# Fitting a helical minibinder to a DUF2380 protein

How can a binder made of helices cover a surface made largely of loops, where cysteines, prolines and aromatic rings lie beside charged groups? Nonpolar surface rewards close packing, but any polar group buried along with it needs a partner. This is the problem posed by our target, a DUF2380 domain-containing protein from Acidobacteriota. All structures and outcomes here are computed, not measured.

Target sequence: MRRASVWLVMVCALSGCASDPVPFTDAKAQTLEFIGWEQEIRLTPQQEAVKRAALEALPAACCGDNSAYTCCCPCNLSRSIWGLSQYLVAKQNYSASQVKDKVSEWVAFVNPKGFSGDSCYRGGCPRPFSENGCGGMNPNQVSF

Starting binder: WEKRMEYYISRYHYYLKKAGDKRRALYYLRQVIRLFRYMARYYRRRGDARARMYRRLYYNAREKYYKLRNQ

A model of the two together, with the target as the first chain:
């Protein structure tokens, strides 16, 4: 009990608070989970507007002259971003600003070195996220 | 279809950003729109949730097409 309290304080300082409904801990498992959320969670038109407002404020990581809302293609990175956004809006009632910030955190989590912003234009979409790729376009065969 | 999608997206980007050829950029964007429509219909016939995603992509790409055409 005493050690758990100390670790909870340290964890909150380093990664996320106990109030975070989606702490990022496992890029592979959570990519698959978020892709599933994109398929399962339906948004009302009002909720879709929140998702759009959030994601149109972000460049797409793999084709940066497009917003994260549309991307240039239905790559697995974008599917995970759409699924995460749908969950945050529909199940956690996030604002557009909160969705934008959380998605930015996700993108940084899956590739801390950063995305070049042009990999889908150069045939790089099939590469793993950590290799500046988008994990392919088949949700049943994500490249990690 | 993934390779075809990547090809059309690459050509769209090239003509829009590198060559400055709006007419050819619009041609390749139209091919992307056709692929999204095809995939939306394909998954709808199979009761697959991906149909909704491809329908959204289809309408967003059409919006982009007409905005670009009207510039």
């Amino acid at each position: 009990m005493r050690r758990a309290s100390v670790w909870l304080v340290m964890v909150c300082a380093l990664s996320g608070c106990a109030s975070d409904p989606v702490p990022f801990t496992d890029a592979k498992a959570q990519t698959l989970e978020f892709i599933g959320w994109e398929q399962e969670i339906r948004l009302t038109p009002q909720q879709e507007a929140v998702k759009r407002a959030a994601l149109e404020a972000l460049p797409a990581a793999c084709c940066g002259d497009n917003s994260a809302y549309t991307c240039c293609c239905p790559c697995n990175l974008s599917r995970s971003i759409w699924g995460l956004s749908q969950y945050l809006v529909a199940k956690q009632n996030y604002s557009a600003s909160q969705v934008k910030d959380k998605v930015s955190e996700w993108v940084a989590f899956v590739n801390p070195k950063g995305f070049s912003g042009d990999s889908c234009y150069r045939g790089g979409c099939p590469r793993p996220f950590s290799e500046n790729g988008c994990g392919g376009m088949n949700p049943n065969q994500v490249s990690f | 279809w993934e390779k075809r999608m990547e090809y059309y997206i690459s050509r769209y980007h090239y003509y829009l950003k590198k060559a400055g050829d709006k007419r050819r950029a619009l041609y390749y964007l139209r091919q992307v729109i056709r692929l999204f429509r095809y995939m939306a219909r394909y998954y709808r016939r199979r009761g697959d949730a991906r149909a909704r995603m491809y329908r959204r992509l289809y309408y967003n790409a059409r919006e982009k097409y007409y905005k670009l055409r009207n510039q």

The binder has three helices. Each candidate is built on the current lead, initially this starting design, and compared with it. Residues belong to the binder unless assigned to the target.

## 1. E2N/R50K/R52K

Under E2N/R50K/R52K, predicted binding is worse. On helix 1, N2 keeps its contact with target M137. On helix 3, K50 loses the arginine's faint contacts, and K52 leaves target R42 to graze target L43. Separating those like charges brings no net benefit, perhaps because packing is lost too.

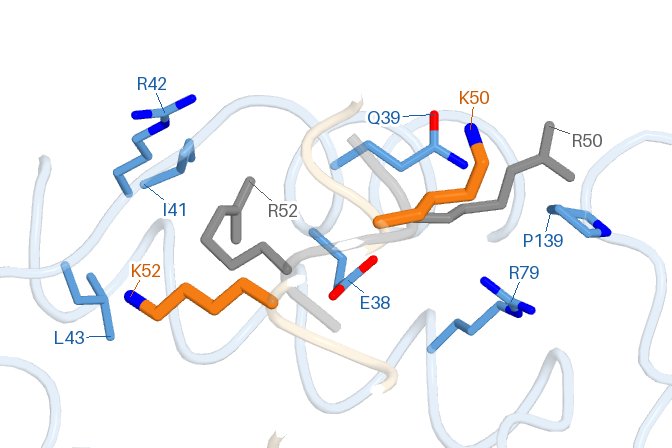
R50K and R52K near target Q39, R42 and L43, with old side chains gray, new ones orange and target residues blue. Throughout, dashed lines are the polar contacts of just the one model drawn; the discussion ignores those that don't recur across predictions.

## 2. I9F/Y54W/K64P

For the I9F/Y54W/K64P variant, modelled binding deteriorates sharply, with no reliable pose. I9 had nestled against target C72, C73 and Y121, Y54 against target P74, and K64 had hydrogen-bonded to target N66. Larger rings may crowd the interface, and proline may distort helix 3.

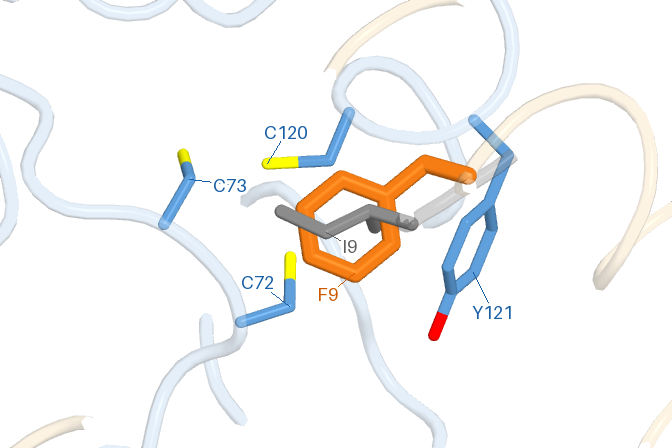
I9F beside target C72, C73, C120 and Y121.

## 3. E2N

Computationally, the binder carrying E2N alone compares unfavorably with the current lead. Position 2 still touches target M137, while M5 gains target P74 and M53 loses target E38. These small changes offer no clear explanation.

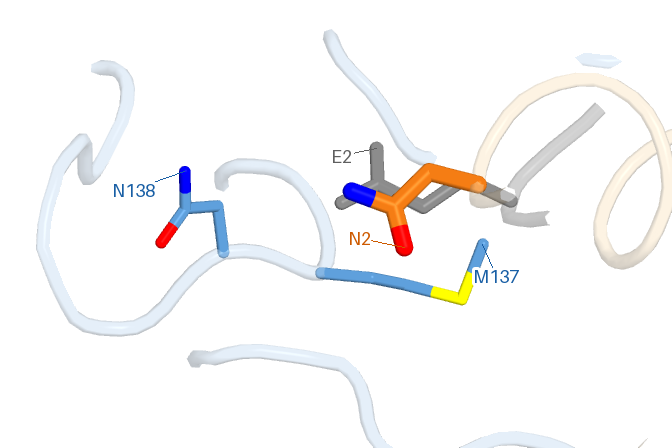
E2N beside target M137 and N138.

## 4. I9R/F36Y/R50Y

Relative to the current lead, I9R/F36Y/R50Y greatly weakens the predicted association. R9 loses target C73, Y36 on helix 2 trades target P74 for a hydrogen bond to the target C72 backbone, and Y50 meets target P139. The pose shifts, pulling M5 and E6 off target M137. A charge in the nonpolar seat of I9 is a plausible cause.

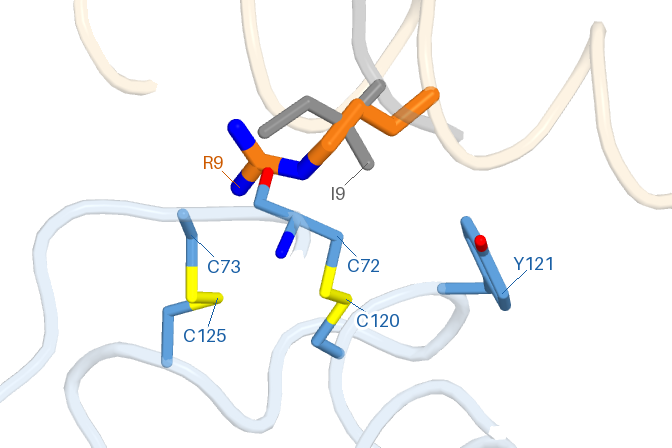
I9R among target C72, C73 and Y121.

## 5. S10H/F36Y

Under S10H/F36Y, computed binding is worse. H10 preserves serine's hydrogen bond to the target Y121 backbone, and Y36 still rests on target P74. The contacts do not explain the loss.

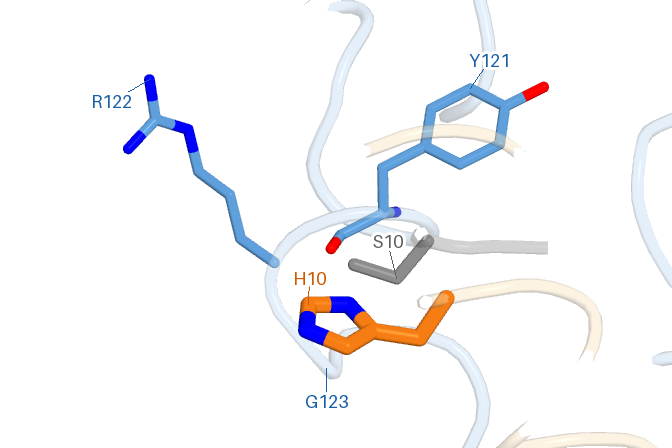
S10H near target Y121, R122 and G123.

## 6. E2T/H13Y/K17R

For the E2T/H13Y/K17R variant, predicted binding deteriorates. T2 stays on target M137. Y13 keeps target Y121, adds target C72 and hydrogen-bonds to target N66, while R17 turns a simple contact with target D65 into a salt bridge. Such polar bonds may not repay the cost of displacing water.

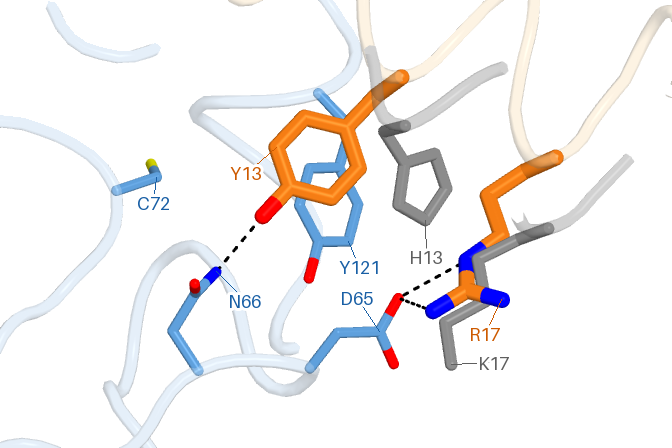
H13Y and K17R with target D65, N66, C72 and Y121.

## 7. H13I

Computationally, the binder carrying H13I falls far below the current lead. I13 retains target Y121 and adds target C120, though E2 loses target M137. A branched hydrocarbon may be a poor replacement for histidine's compact, polar ring here.

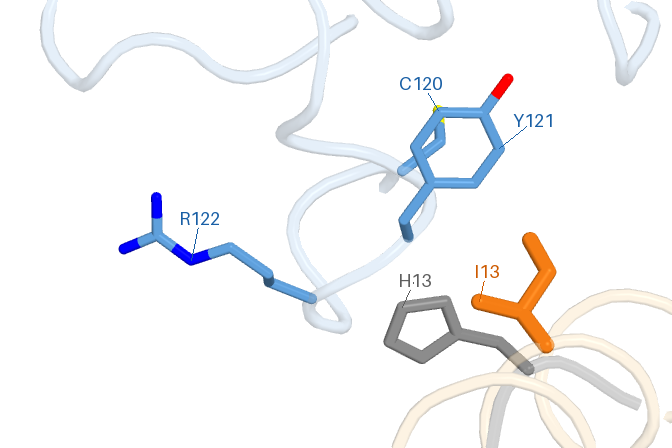
H13I near target C120 and Y121, with the old binder laid onto the new pose.

## 8. F36Y

Relative to the current lead, F36Y alone weakens the modelled association. The ring stays against target P74, but I9 loses target C72 and M53 loses target P74. The added hydroxyl may disturb this nonpolar cluster, and could also have hurt candidates 4 and 5.

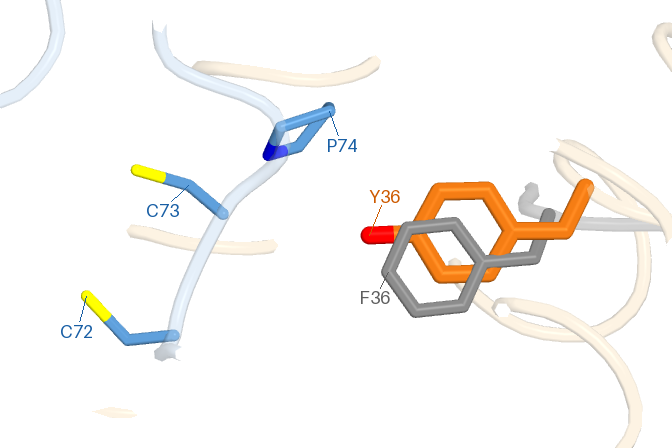
F36Y beside target C72, C73 and P74.

## 9. E6L/N60Y/K64Y

Under E6L/N60Y/K64Y, predicted binding is much worse, and no dependable pose emerges. The original residues contacted target M137, T70 and N66, respectively. Two bulky rings a helical turn apart may not fit against the target loop.

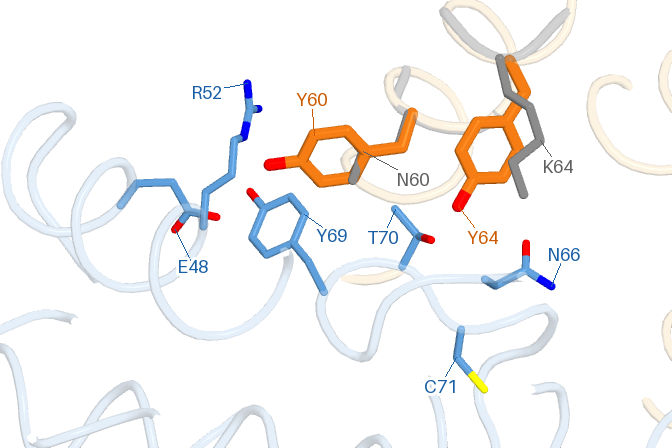
N60Y and K64Y near target N66, Y69 and T70, with the variant laid onto the earlier design's pose.

## 10. N60V

For the N60V variant, computed binding improves. Asparagine touched target T70, whereas valine reaches both target Y69 and T70. A small hydrocarbon probably suits the ring and methyl group there better than an amide does. This candidate becomes the current lead.

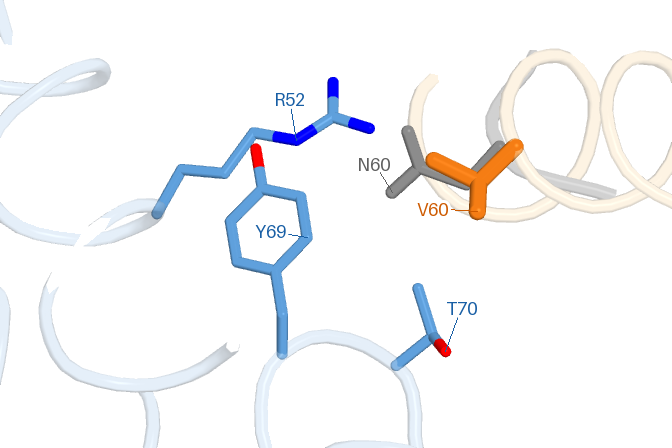
N60V beside target Y69 and T70.

## 11. A49E/R56Q

Computationally, the binder carrying A49E/R56Q fares far worse than the current lead. E49 exchanges contact with target Q39 for a salt bridge to target R42. Q56 escapes the like charge of target K51 and hydrogen-bonds to target E48 and Y69, but gives up arginine's packing against target Y69 and W82. That packing may matter more than the tidier charges.

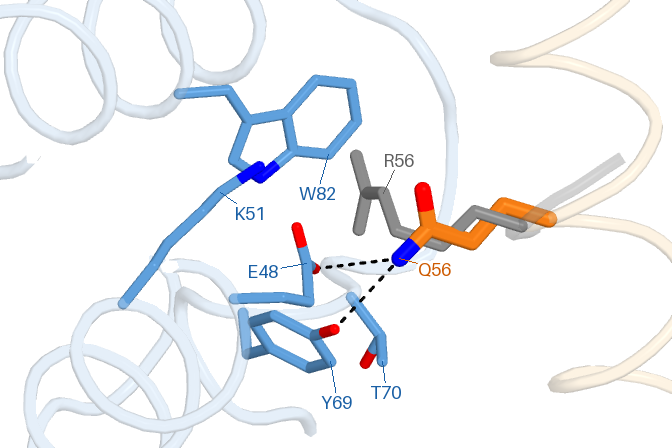
R56Q among target E48, K51, Y69 and W82.

## 12. S10N/A49V/L57A

Relative to the current lead, S10N/A49V/L57A severely weakens the predicted association. N10 keeps the bond to the target Y121 backbone, and V49 keeps target Q39. A57, however, no longer reaches target T70, P74 or W82. The gap left by leucine is the likeliest cause, though it is not tested alone.

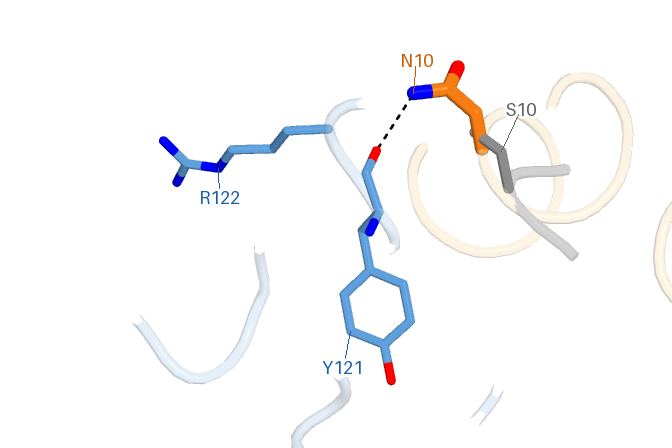
S10N beside target Y121 and R122.

## 13. R50K/A61Q

Under R50K/A61Q, modelled binding is better. K50 remains peripheral, as the arginine was. Where alanine made no lasting contact, Q61 hydrogen-bonds to the target T70 backbone and lies against target C72. Its reach and amide probably supply the gain, and both substitutions enter the current lead.

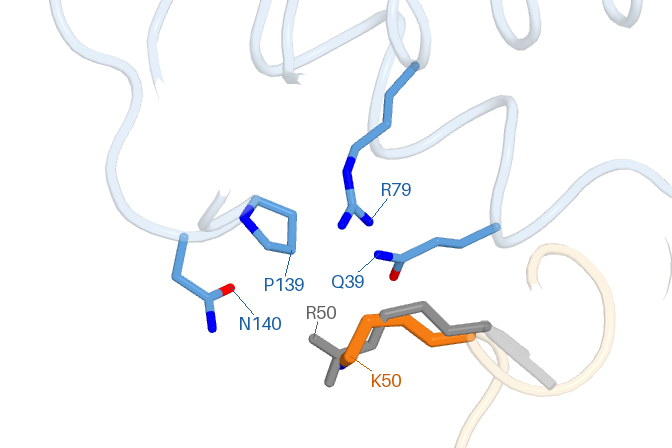
R50K near target Q39, R79 and P139.

## 14. K17E/V32L/A49G

For the K17E/V32L/A49G variant, predicted binding improves. On helix 2, L32 settles against target C72, which valine only brushed. G49 largely withdraws from target Q39, and E17 puts a like charge near target D65. Leucine's extra reach may outweigh those apparent costs. All three substitutions are carried forward.

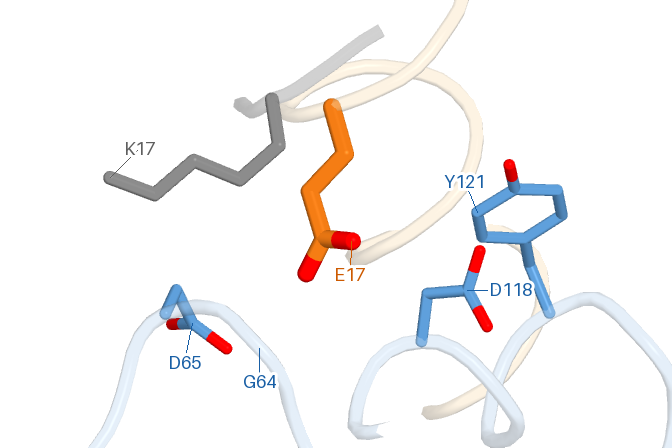
K17E near target G64, D65 and Y121.

## 15. K18R/M53L/R56M

Computationally, the binder carrying K18R/M53L/R56M falls well short of the current lead and finds no credible pose. K18 had only skimmed target Y121, but M53 spanned target E38, P74, R79 and W82. Branched leucine may fit that space poorly, and M56 cannot replace arginine's hydrogen bond to the target Y69 backbone.

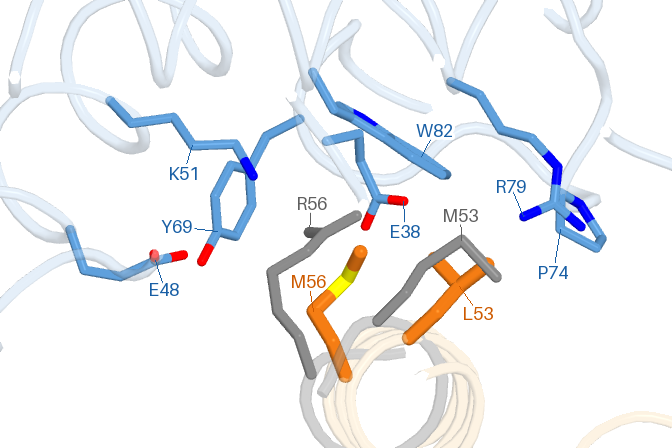
M53L and R56M with target Y69, P74, R79 and W82.

## 16. Q61L

Relative to the current lead, Q61L drastically weakens the computed association, leaving the pose uncertain. Leucine's side chain cannot hydrogen-bond to the target T70 backbone. This supports the inference that glutamine's amide matters, beyond its contact with target C72.

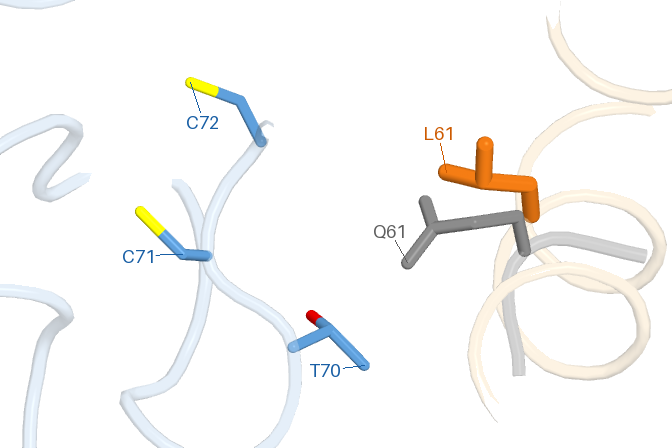
Q61L beside target T70, C71 and C72.

## 17. F36E/R56D

Under F36E/R56D, predicted binding is far worse, with no trustworthy pose. E36 puts a charge where a ring met target P74. D56 could in principle attract target K51, but is probably too short to cover target Y69 and W82. Either change could be responsible.

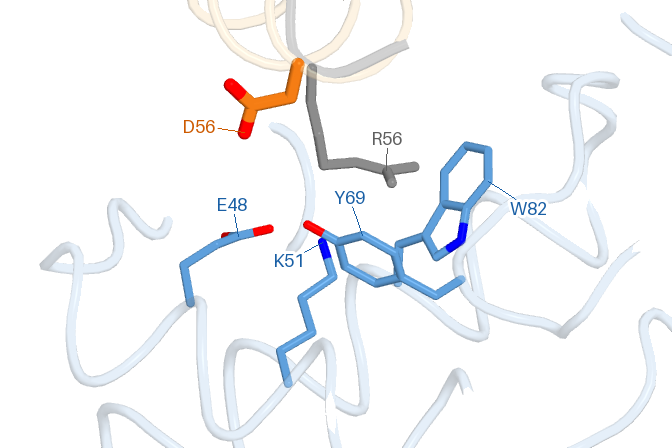
R56D near target K51, Y69 and W82, with the variant laid onto the earlier design's pose.

## 18. Y12D/R52V

For the Y12D/R52V variant, modelled binding deteriorates steeply and the pose is unresolved. Y12 had hydrogen-bonded to target D65 and touched target C72, so aspartate removes a ring and may add repulsion. Valine lacks the side chain with which R52 reached target R42 and bonded to the target Q39 backbone.

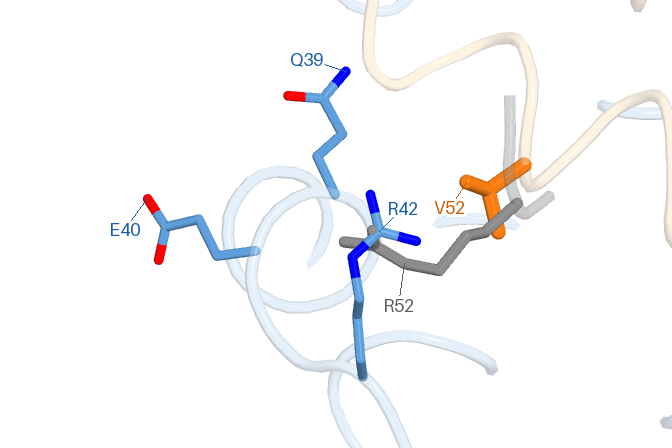
R52V near target Q39, E40 and R42.

## 19. V60N

Computationally, the binder carrying V60N compares very unfavorably with the current lead. The restored asparagine touches target Y69 and T70 just as valine does. Together with candidate 10, this suggests that nonpolar character matters here more than contact alone.

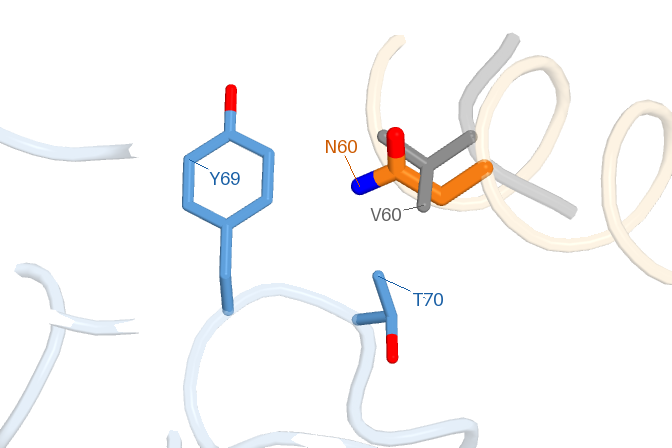
V60N beside target Y69 and T70.

## What the target wants

The best design is candidate 14, which carries K17E/V32L/A49G/R50K/N60V/A61Q. It is predicted to bind far better than the start, with a confidently modelled interface.

Final binder: WEKRMEYYISRYHYYLEKAGDKRRALYYLRQLIRLFRYMARYYRRRGDGKARMYRRLYYVQREKYYKLRNQ

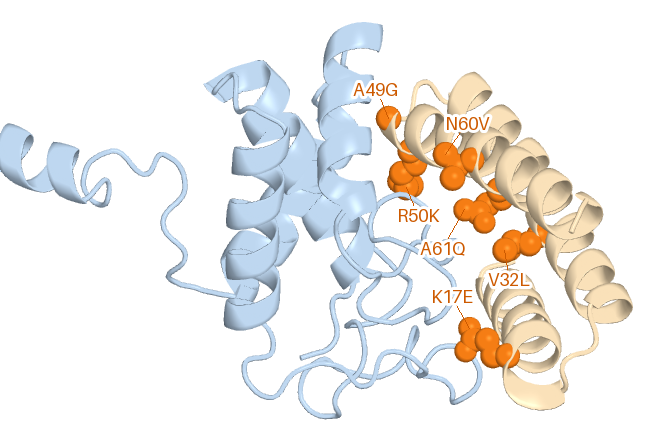
The final complex, with the target pale blue, the binder pale orange and side chains that differ from the start as orange spheres.

The predictions favor a snug nonpolar cover over target C72, C73, P74 and W82, built from I9, L32, F36, M53 and L57. Of these, only F36 is tested alone, and it does better without a hydroxyl. The clearest preferences are for a small hydrophobe at position 60, against target Y69 and T70, and for glutamine at 61, which can bond to the target T70 backbone.

Around this core, the models favor keeping E2, the compact polar ring of H13 between target D65 and Y121, and probably Y12. The long arginines at 52 and 56 combine packing with backbone hydrogen bonds, and every candidate that replaces either does worse, although always alongside other substitutions.

The predictions argue against charge in the nonpolar cluster, shortening L57, or adding bulky rings at 9, 60 and 64, with the same caution about combined changes. They also discourage designing by charge pairing alone: several candidates gain salt bridges and still lose ground, while the best design tolerates like charges at 17, 52 and 56.